# Side-chain swaps in a minibinder against Rpo6

The target is DNA-directed RNA polymerase subunit Rpo6.

Target sequence: MSSYLESQELRKKYKEVREYVKIGPIFLTRYEKARIVGARALQISFGAPILVEKPKDMIDPIRIAQLELKSGILPLTIRREHPTDKSNFQDVPINKLILKKD

Starting binder sequence: NMLPLDDKTFKKVIRSFRFLARYSVKVLKGEDTLTEKDFKIINKVMGIVEDKAEEIFARELSKGNKKVSFKEFIGQLAELLMSQLAEEVKKL

All structures and binding outcomes described here come from computation rather than experiment.

## Mutant 1: S16E+M82D

Against the target, the S16E+M82D mutant is predicted to perform far worse than the reference, meaning the best design so far, here the starting binder. In the reference, binder M82 in helix 3 rests against target Y31, A34 and R35, while binder S16 in helix 1 grazes target L42 and S45. The mutant cannot be placed reliably on the target. Both swaps bring negative charge near nonpolar surface, so either could be responsible, and neither is kept.

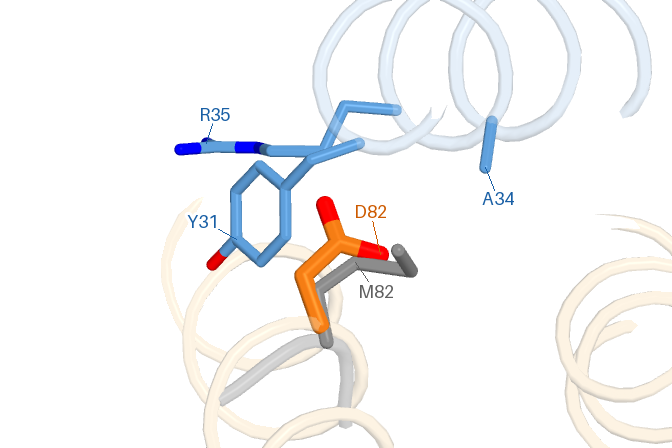
M82D overlaid on the reference pose, with the old side chain in gray, the new one in orange and target Y31, A34 and R35 in blue. Each close-up shows one of several predicted models, with close polar atoms joined by dashes; only those that persist from model to model count as bonds in the text.

## Mutant 2: M82D

Consider M82D alone. Relative to the reference, the predicted affinity is lowered. Again no dependable binding geometry emerges. Methionine offers a long, flexible, nonpolar surface to target Y31, A34 and R35, whereas aspartate is short and costly to remove from water. The nearby arginine apparently does not compensate. The larger loss in mutant 1 suggests that S16E does additional harm there. The reference is unchanged.

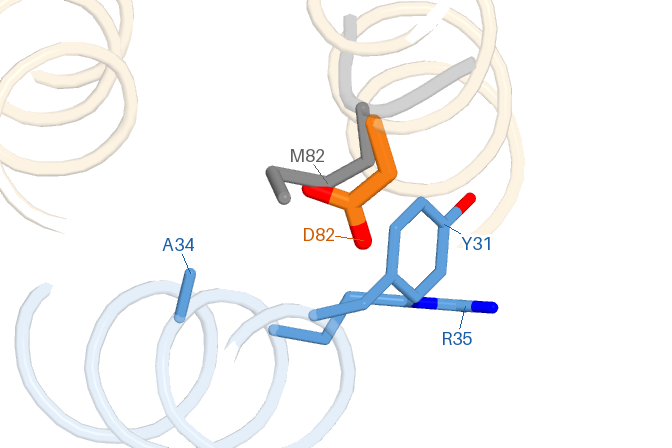
M82D overlaid on the reference pose, beside target Y31, A34 and R35.

## Mutant 3: V13A+L20V

According to the model, V13A+L20V likely enhances binding greatly. Both swaps shorten nonpolar side chains in binder helix 1. A13 still meets target F46, as valine does, and V20 keeps leucine's contacts with target G38 and L42 while giving up I62. No new contact explains the gain. Smaller side chains may let the helix settle more comfortably, although this pair cannot show which swap matters. The double mutant becomes the reference.

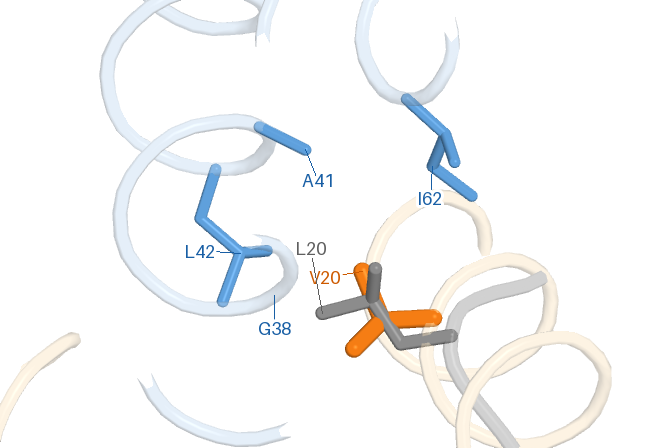
L20V with target G38, A41, L42 and I62.

## Mutant 4: S83F

The S83F mutant is predicted to perform better than the reference. Binder position 83, in helix 3, only brushes target Y31, whether it holds serine or phenylalanine. A nonpolar ring might suit the surroundings of that tyrosine better than a small hydroxyl group, but the contacts do not account for the improvement. S83F is carried forward with V13A+L20V.

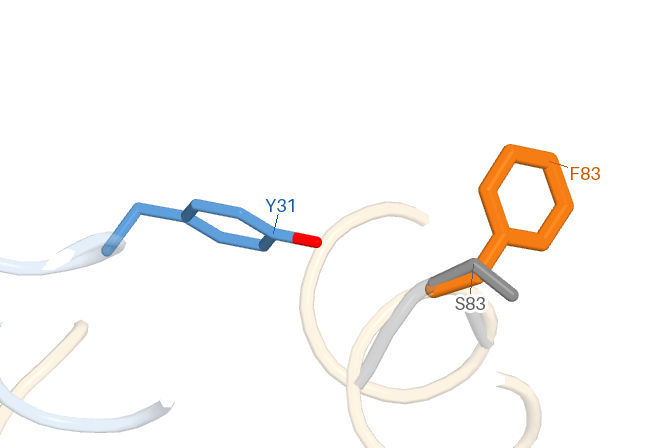
S83F beside target Y31.

## Mutant 5: A13V

Consider A13V, which restores the starting residue. The computed affinity falls far below that of the reference. Binder A13, in helix 1, now makes only glancing contact with target F46, and valine presses more fully against the ring. More contact is therefore not always favorable: the branched side chain may crowd F46, and valine is also a poorer helix former than alanine. This single swap suggests that V13A contributes to the gain in mutant 3. Alanine stays.

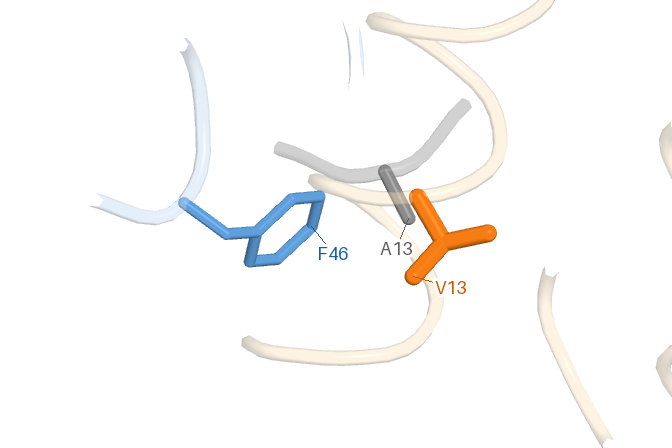
A13V beside target F46.

## Mutant 6: A78H

From what the model says, A78H likely enhances binding. Alanine at this position in binder helix 3 scarcely reaches target L42. Histidine extends across target R35, G38, A39 and L42, and binder F70 also gains a contact with target L42. Glycine and alanine leave room on the surface of a helix, and the imidazole ring plausibly fills it. The reference now carries V13A+L20V+A78H+S83F.

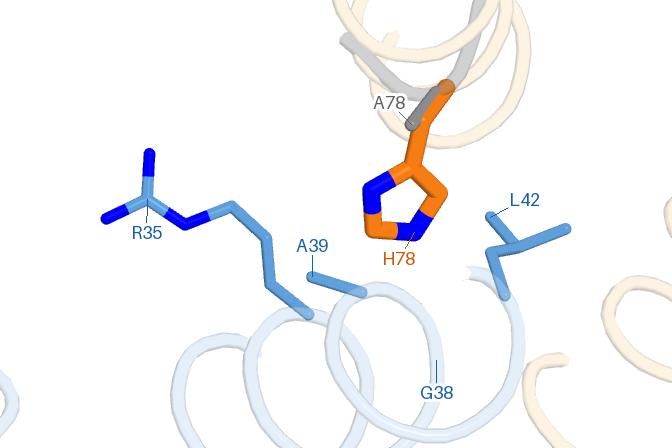
A78H with target R35, G38, A39 and L42.

## Mutant 7: K29I+I74W

Against the target, K29I+I74W is expected to perform far worse than the reference. Binder I74, in helix 3, lies against target L42 and F46, whereas binder K29, in helix 1, only skims target R30. The placement of the mutant is too uncertain to assign new contacts. Tryptophan may be too bulky for the space that isoleucine occupies, but its effect cannot be separated from that of K29I. Both swaps are dropped.

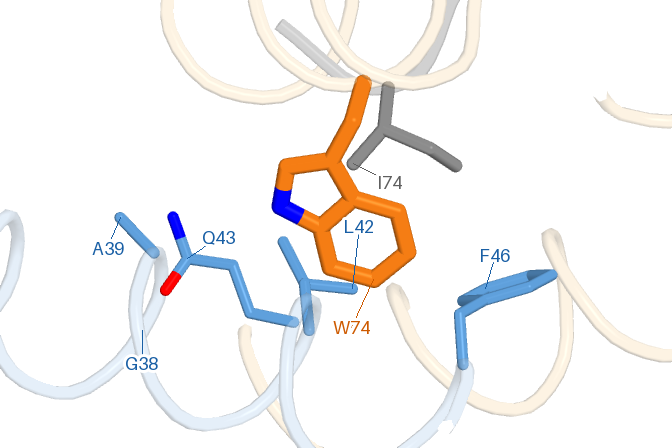
I74W overlaid on the reference pose, with target G38, A39, L42, Q43 and F46.

## Mutant 8: M2S

Consider M2S. The predicted affinity is neither appreciably raised nor lowered. Binder position 2 lies in strand 1, and neither methionine nor serine makes lasting contact with the target, which probably explains the indifference. Elsewhere, binder F70 loses its contact with target L42, apparently at little cost. The reference keeps M2.

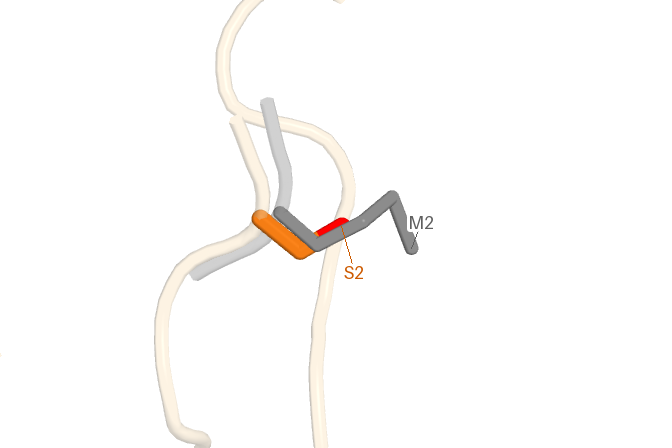
M2S, with no target residue near enough to be shown.

## Mutant 9: L28E+M82I

The model indicates that L28E+M82I likely diminishes binding sharply. In binder helix 1, E28 retains leucine's contact with target Y31 and adds a hydrogen bond from its backbone to target R30. In helix 3, I82 keeps target R35 but loses Y31 and A34. Binder Y23 trades target Q66 for A34, and binder V27 and F70 lose target K33 and L42, respectively. Isoleucine's shorter reach and the new charge beside an aromatic ring are both plausible causes. Neither swap is kept.

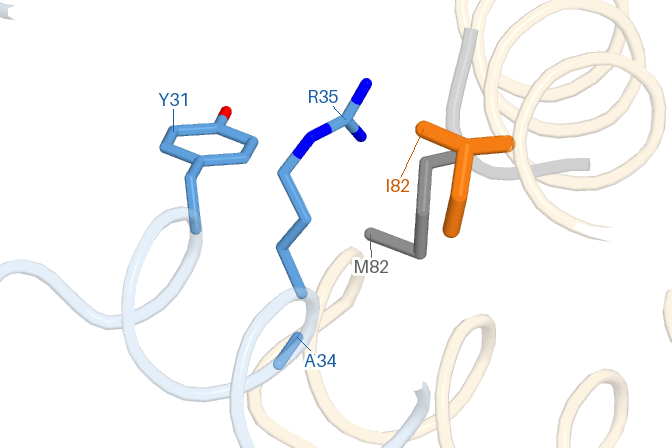
M82I with target Y31, A34 and R35.

## Mutant 10: Y23I+L28M

The Y23I+L28M mutant is predicted to perform much worse than the reference. Both positions lie in binder helix 1. Y23 spans target V37, I62 and Q66, but isoleucine reaches only I62. M28, like leucine, sits against target Y31. The lost contacts point toward the missing aromatic ring, although the paired swaps leave this an inference. The reference stands.

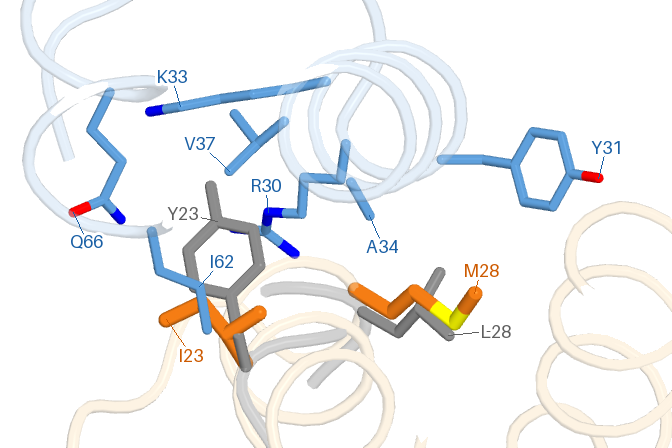
Y23I+L28M with target R30, Y31, K33, A34, V37, I62 and Q66.

## Mutant 11: S16G+K29V

Consider S16G+K29V. Relative to the reference, the modelled affinity is lowered. In binder helix 1, S16 lightly touches target L42, S45 and F46, and glycine retains only the touch on L42. Binder position 29 grazes target R30 before and after, while binder F70 loses target L42. These small changes explain little. Glycine and valine both favor helices less than the residues they replace, so the cost may lie in the helix itself. Both swaps are discarded.

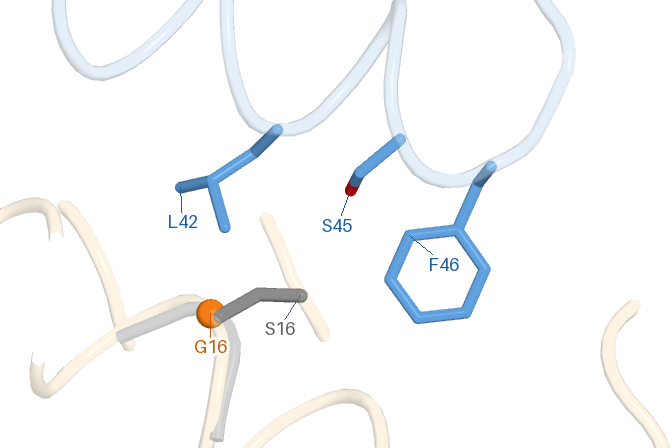
S16G with target L42, S45 and F46.

## Mutant 12: Y23V

According to the model, Y23V likely diminishes binding greatly. Valine in binder helix 1 keeps target I62 but loses tyrosine's contacts with V37 and Q66. A new contact between binder L28 and target A34 does not make up the difference. This swap isolates position 23 and echoes mutant 10, suggesting that a short, branched side chain cannot cover the patch that tyrosine spans. Y23 is retained.

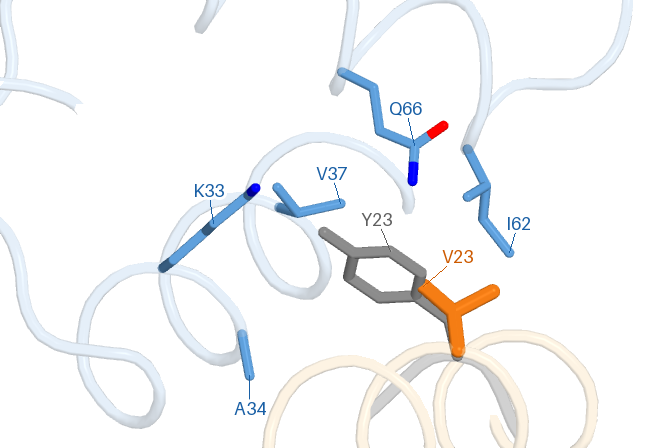
Y23V with target K33, A34, V37, I62 and Q66.

## Mutant 13: F17Y+L28I

Against the target, F17Y+L28I is predicted to perform far worse than the reference. Both binder helix 1 positions keep their partners, target L42 for position 17 and target Y31 for position 28. The backbone of binder I28 adds a hydrogen bond to target R30, binder H78 adds one to the backbone of target A39, and binder E79 forms a salt bridge with target R35.

Binder F70 loses target L42, but it does so harmlessly in mutant 8, so the contacts leave this result unexplained. A poorly accommodated hydroxyl at 17 or altered branching at 28 might outweigh the new polar interactions. Neither swap is adopted.

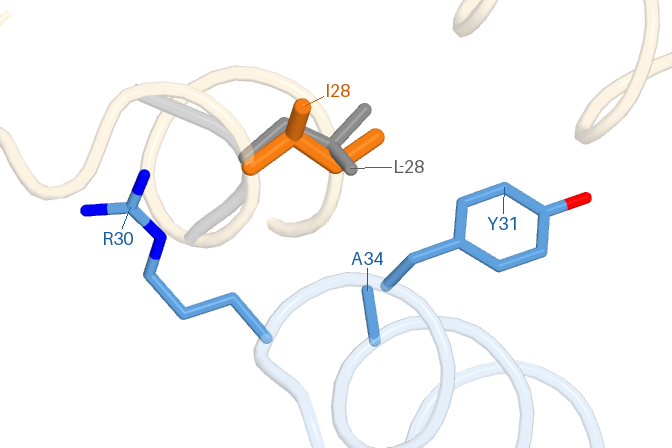
L28I with target R30, Y31 and A34.

## Mutant 14: H78Q

Consider H78Q. The computed affinity stays about level with that of the reference. In binder helix 3, glutamine preserves histidine's packing with target A39 and L42, gives up G38, and meets R35 through a hydrogen bond to the target backbone. Binder F70 and I74 lose target L42 and F46, respectively. The hydrogen bond may offset the reduced packing, suggesting that reach matters more here than a ring. The reference keeps H78.

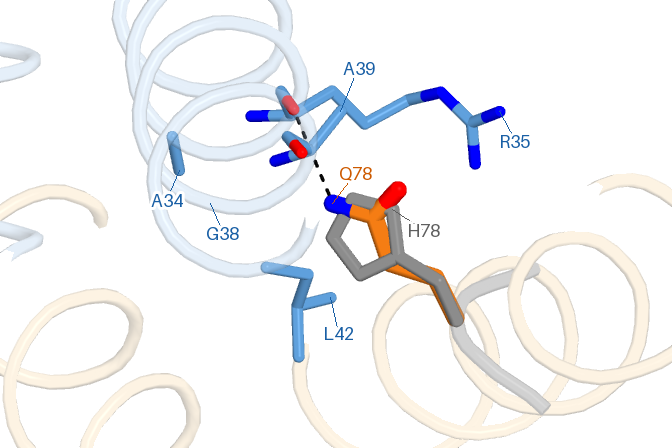
H78Q with target A34, R35, G38, A39 and L42.

## Mutant 15: F19K

From what the model says, F19K likely has little or no effect on binding. Phenylalanine and lysine at this position in binder helix 1 both make only marginal contact with target I62. Tolerance of so large a chemical change suggests a site on the rim of the interface, where a charge can remain in water. The swap is not carried forward.

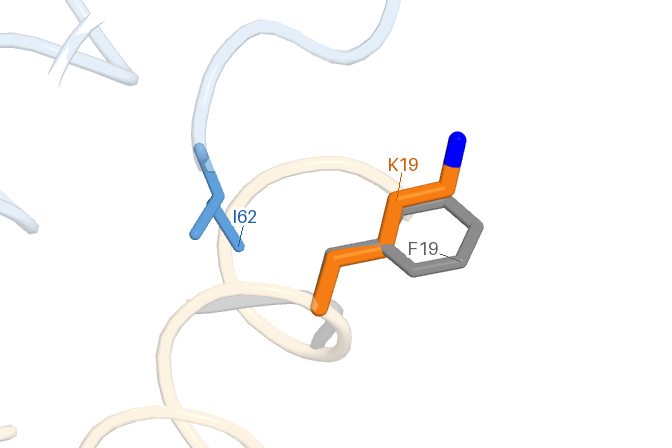
F19K beside target I62.

## Mutant 16: S16E+Y23R

The S16E+Y23R mutant is expected to perform far worse than the reference. The binder adopts a different pose, in which neither new helix 1 residue holds a consistent contact with the target. Binder Y23's packing against target V37, I62 and Q66 disappears, as does binder S16's light touch on target L42, S45 and F46. Charged side chains probably suit this largely nonpolar surface poorly, although the share of each swap is unknown. Both are dropped.

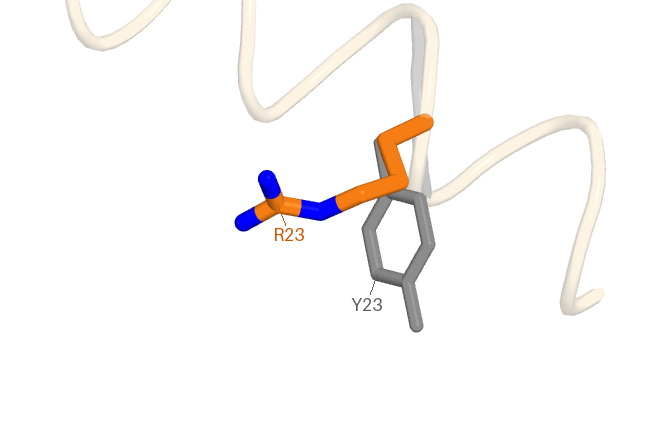
Y23R with the reference binder overlaid on the new pose and no target residue near enough to be shown.

## The best design and what the target wants

The best design overall is mutant 6, which carries V13A+L20V+A78H+S83F. It is predicted to bind far better than the starting binder, and its interface is modelled with confidence.

Final binder sequence: NMLPLDDKTFKKAIRSFRFVARYSVKVLKGEDTLTEKDFKIINKVMGIVEDKAEEIFARELSKGNKKVSFKEFIGQLHELLMFQLAEEVKKL

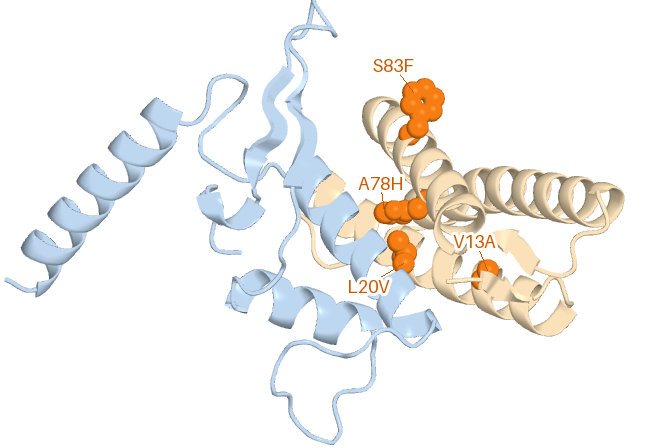
The final complex, with the target in pale blue, the binder in pale orange and the side chains that differ from the start as orange spheres.

The predictions favor a mostly nonpolar binder face, built chiefly from helices 1 and 3. Binder L3, F17, V20, F70 and I74 cover the region around target L42 and F46, where binder K12 also hydrogen bonds to the backbone of target S45. Binder V27, L28, M82 and A86 cover the region around target Y31 and A34.

On this binder face, the preferred size varies by position. The predictions favor alanine over valine at 13, the broad ring of tyrosine at 23, a side chain with the reach of histidine or glutamine at 78, and flexible, nonpolar methionine at 82. Phenylalanine is favored at 83 for reasons the contacts do not reveal, and valine at 20 is supported only in combination with A13. Positions 2 and 19 tolerate the polar swaps tried.

The predictions disfavor valine at binder positions 13 and 23 and aspartate at 82. With less certainty, because the swaps come in pairs, they also argue against added charge at 16, 23 or 28, glycine at 16, tyrosine at 17, tryptophan at 74, and isoleucine or valine where tried at 28, 29 and 82. Overall, they appear to reward side chains that fit the available space more than additional hydrogen bonds or salt bridges.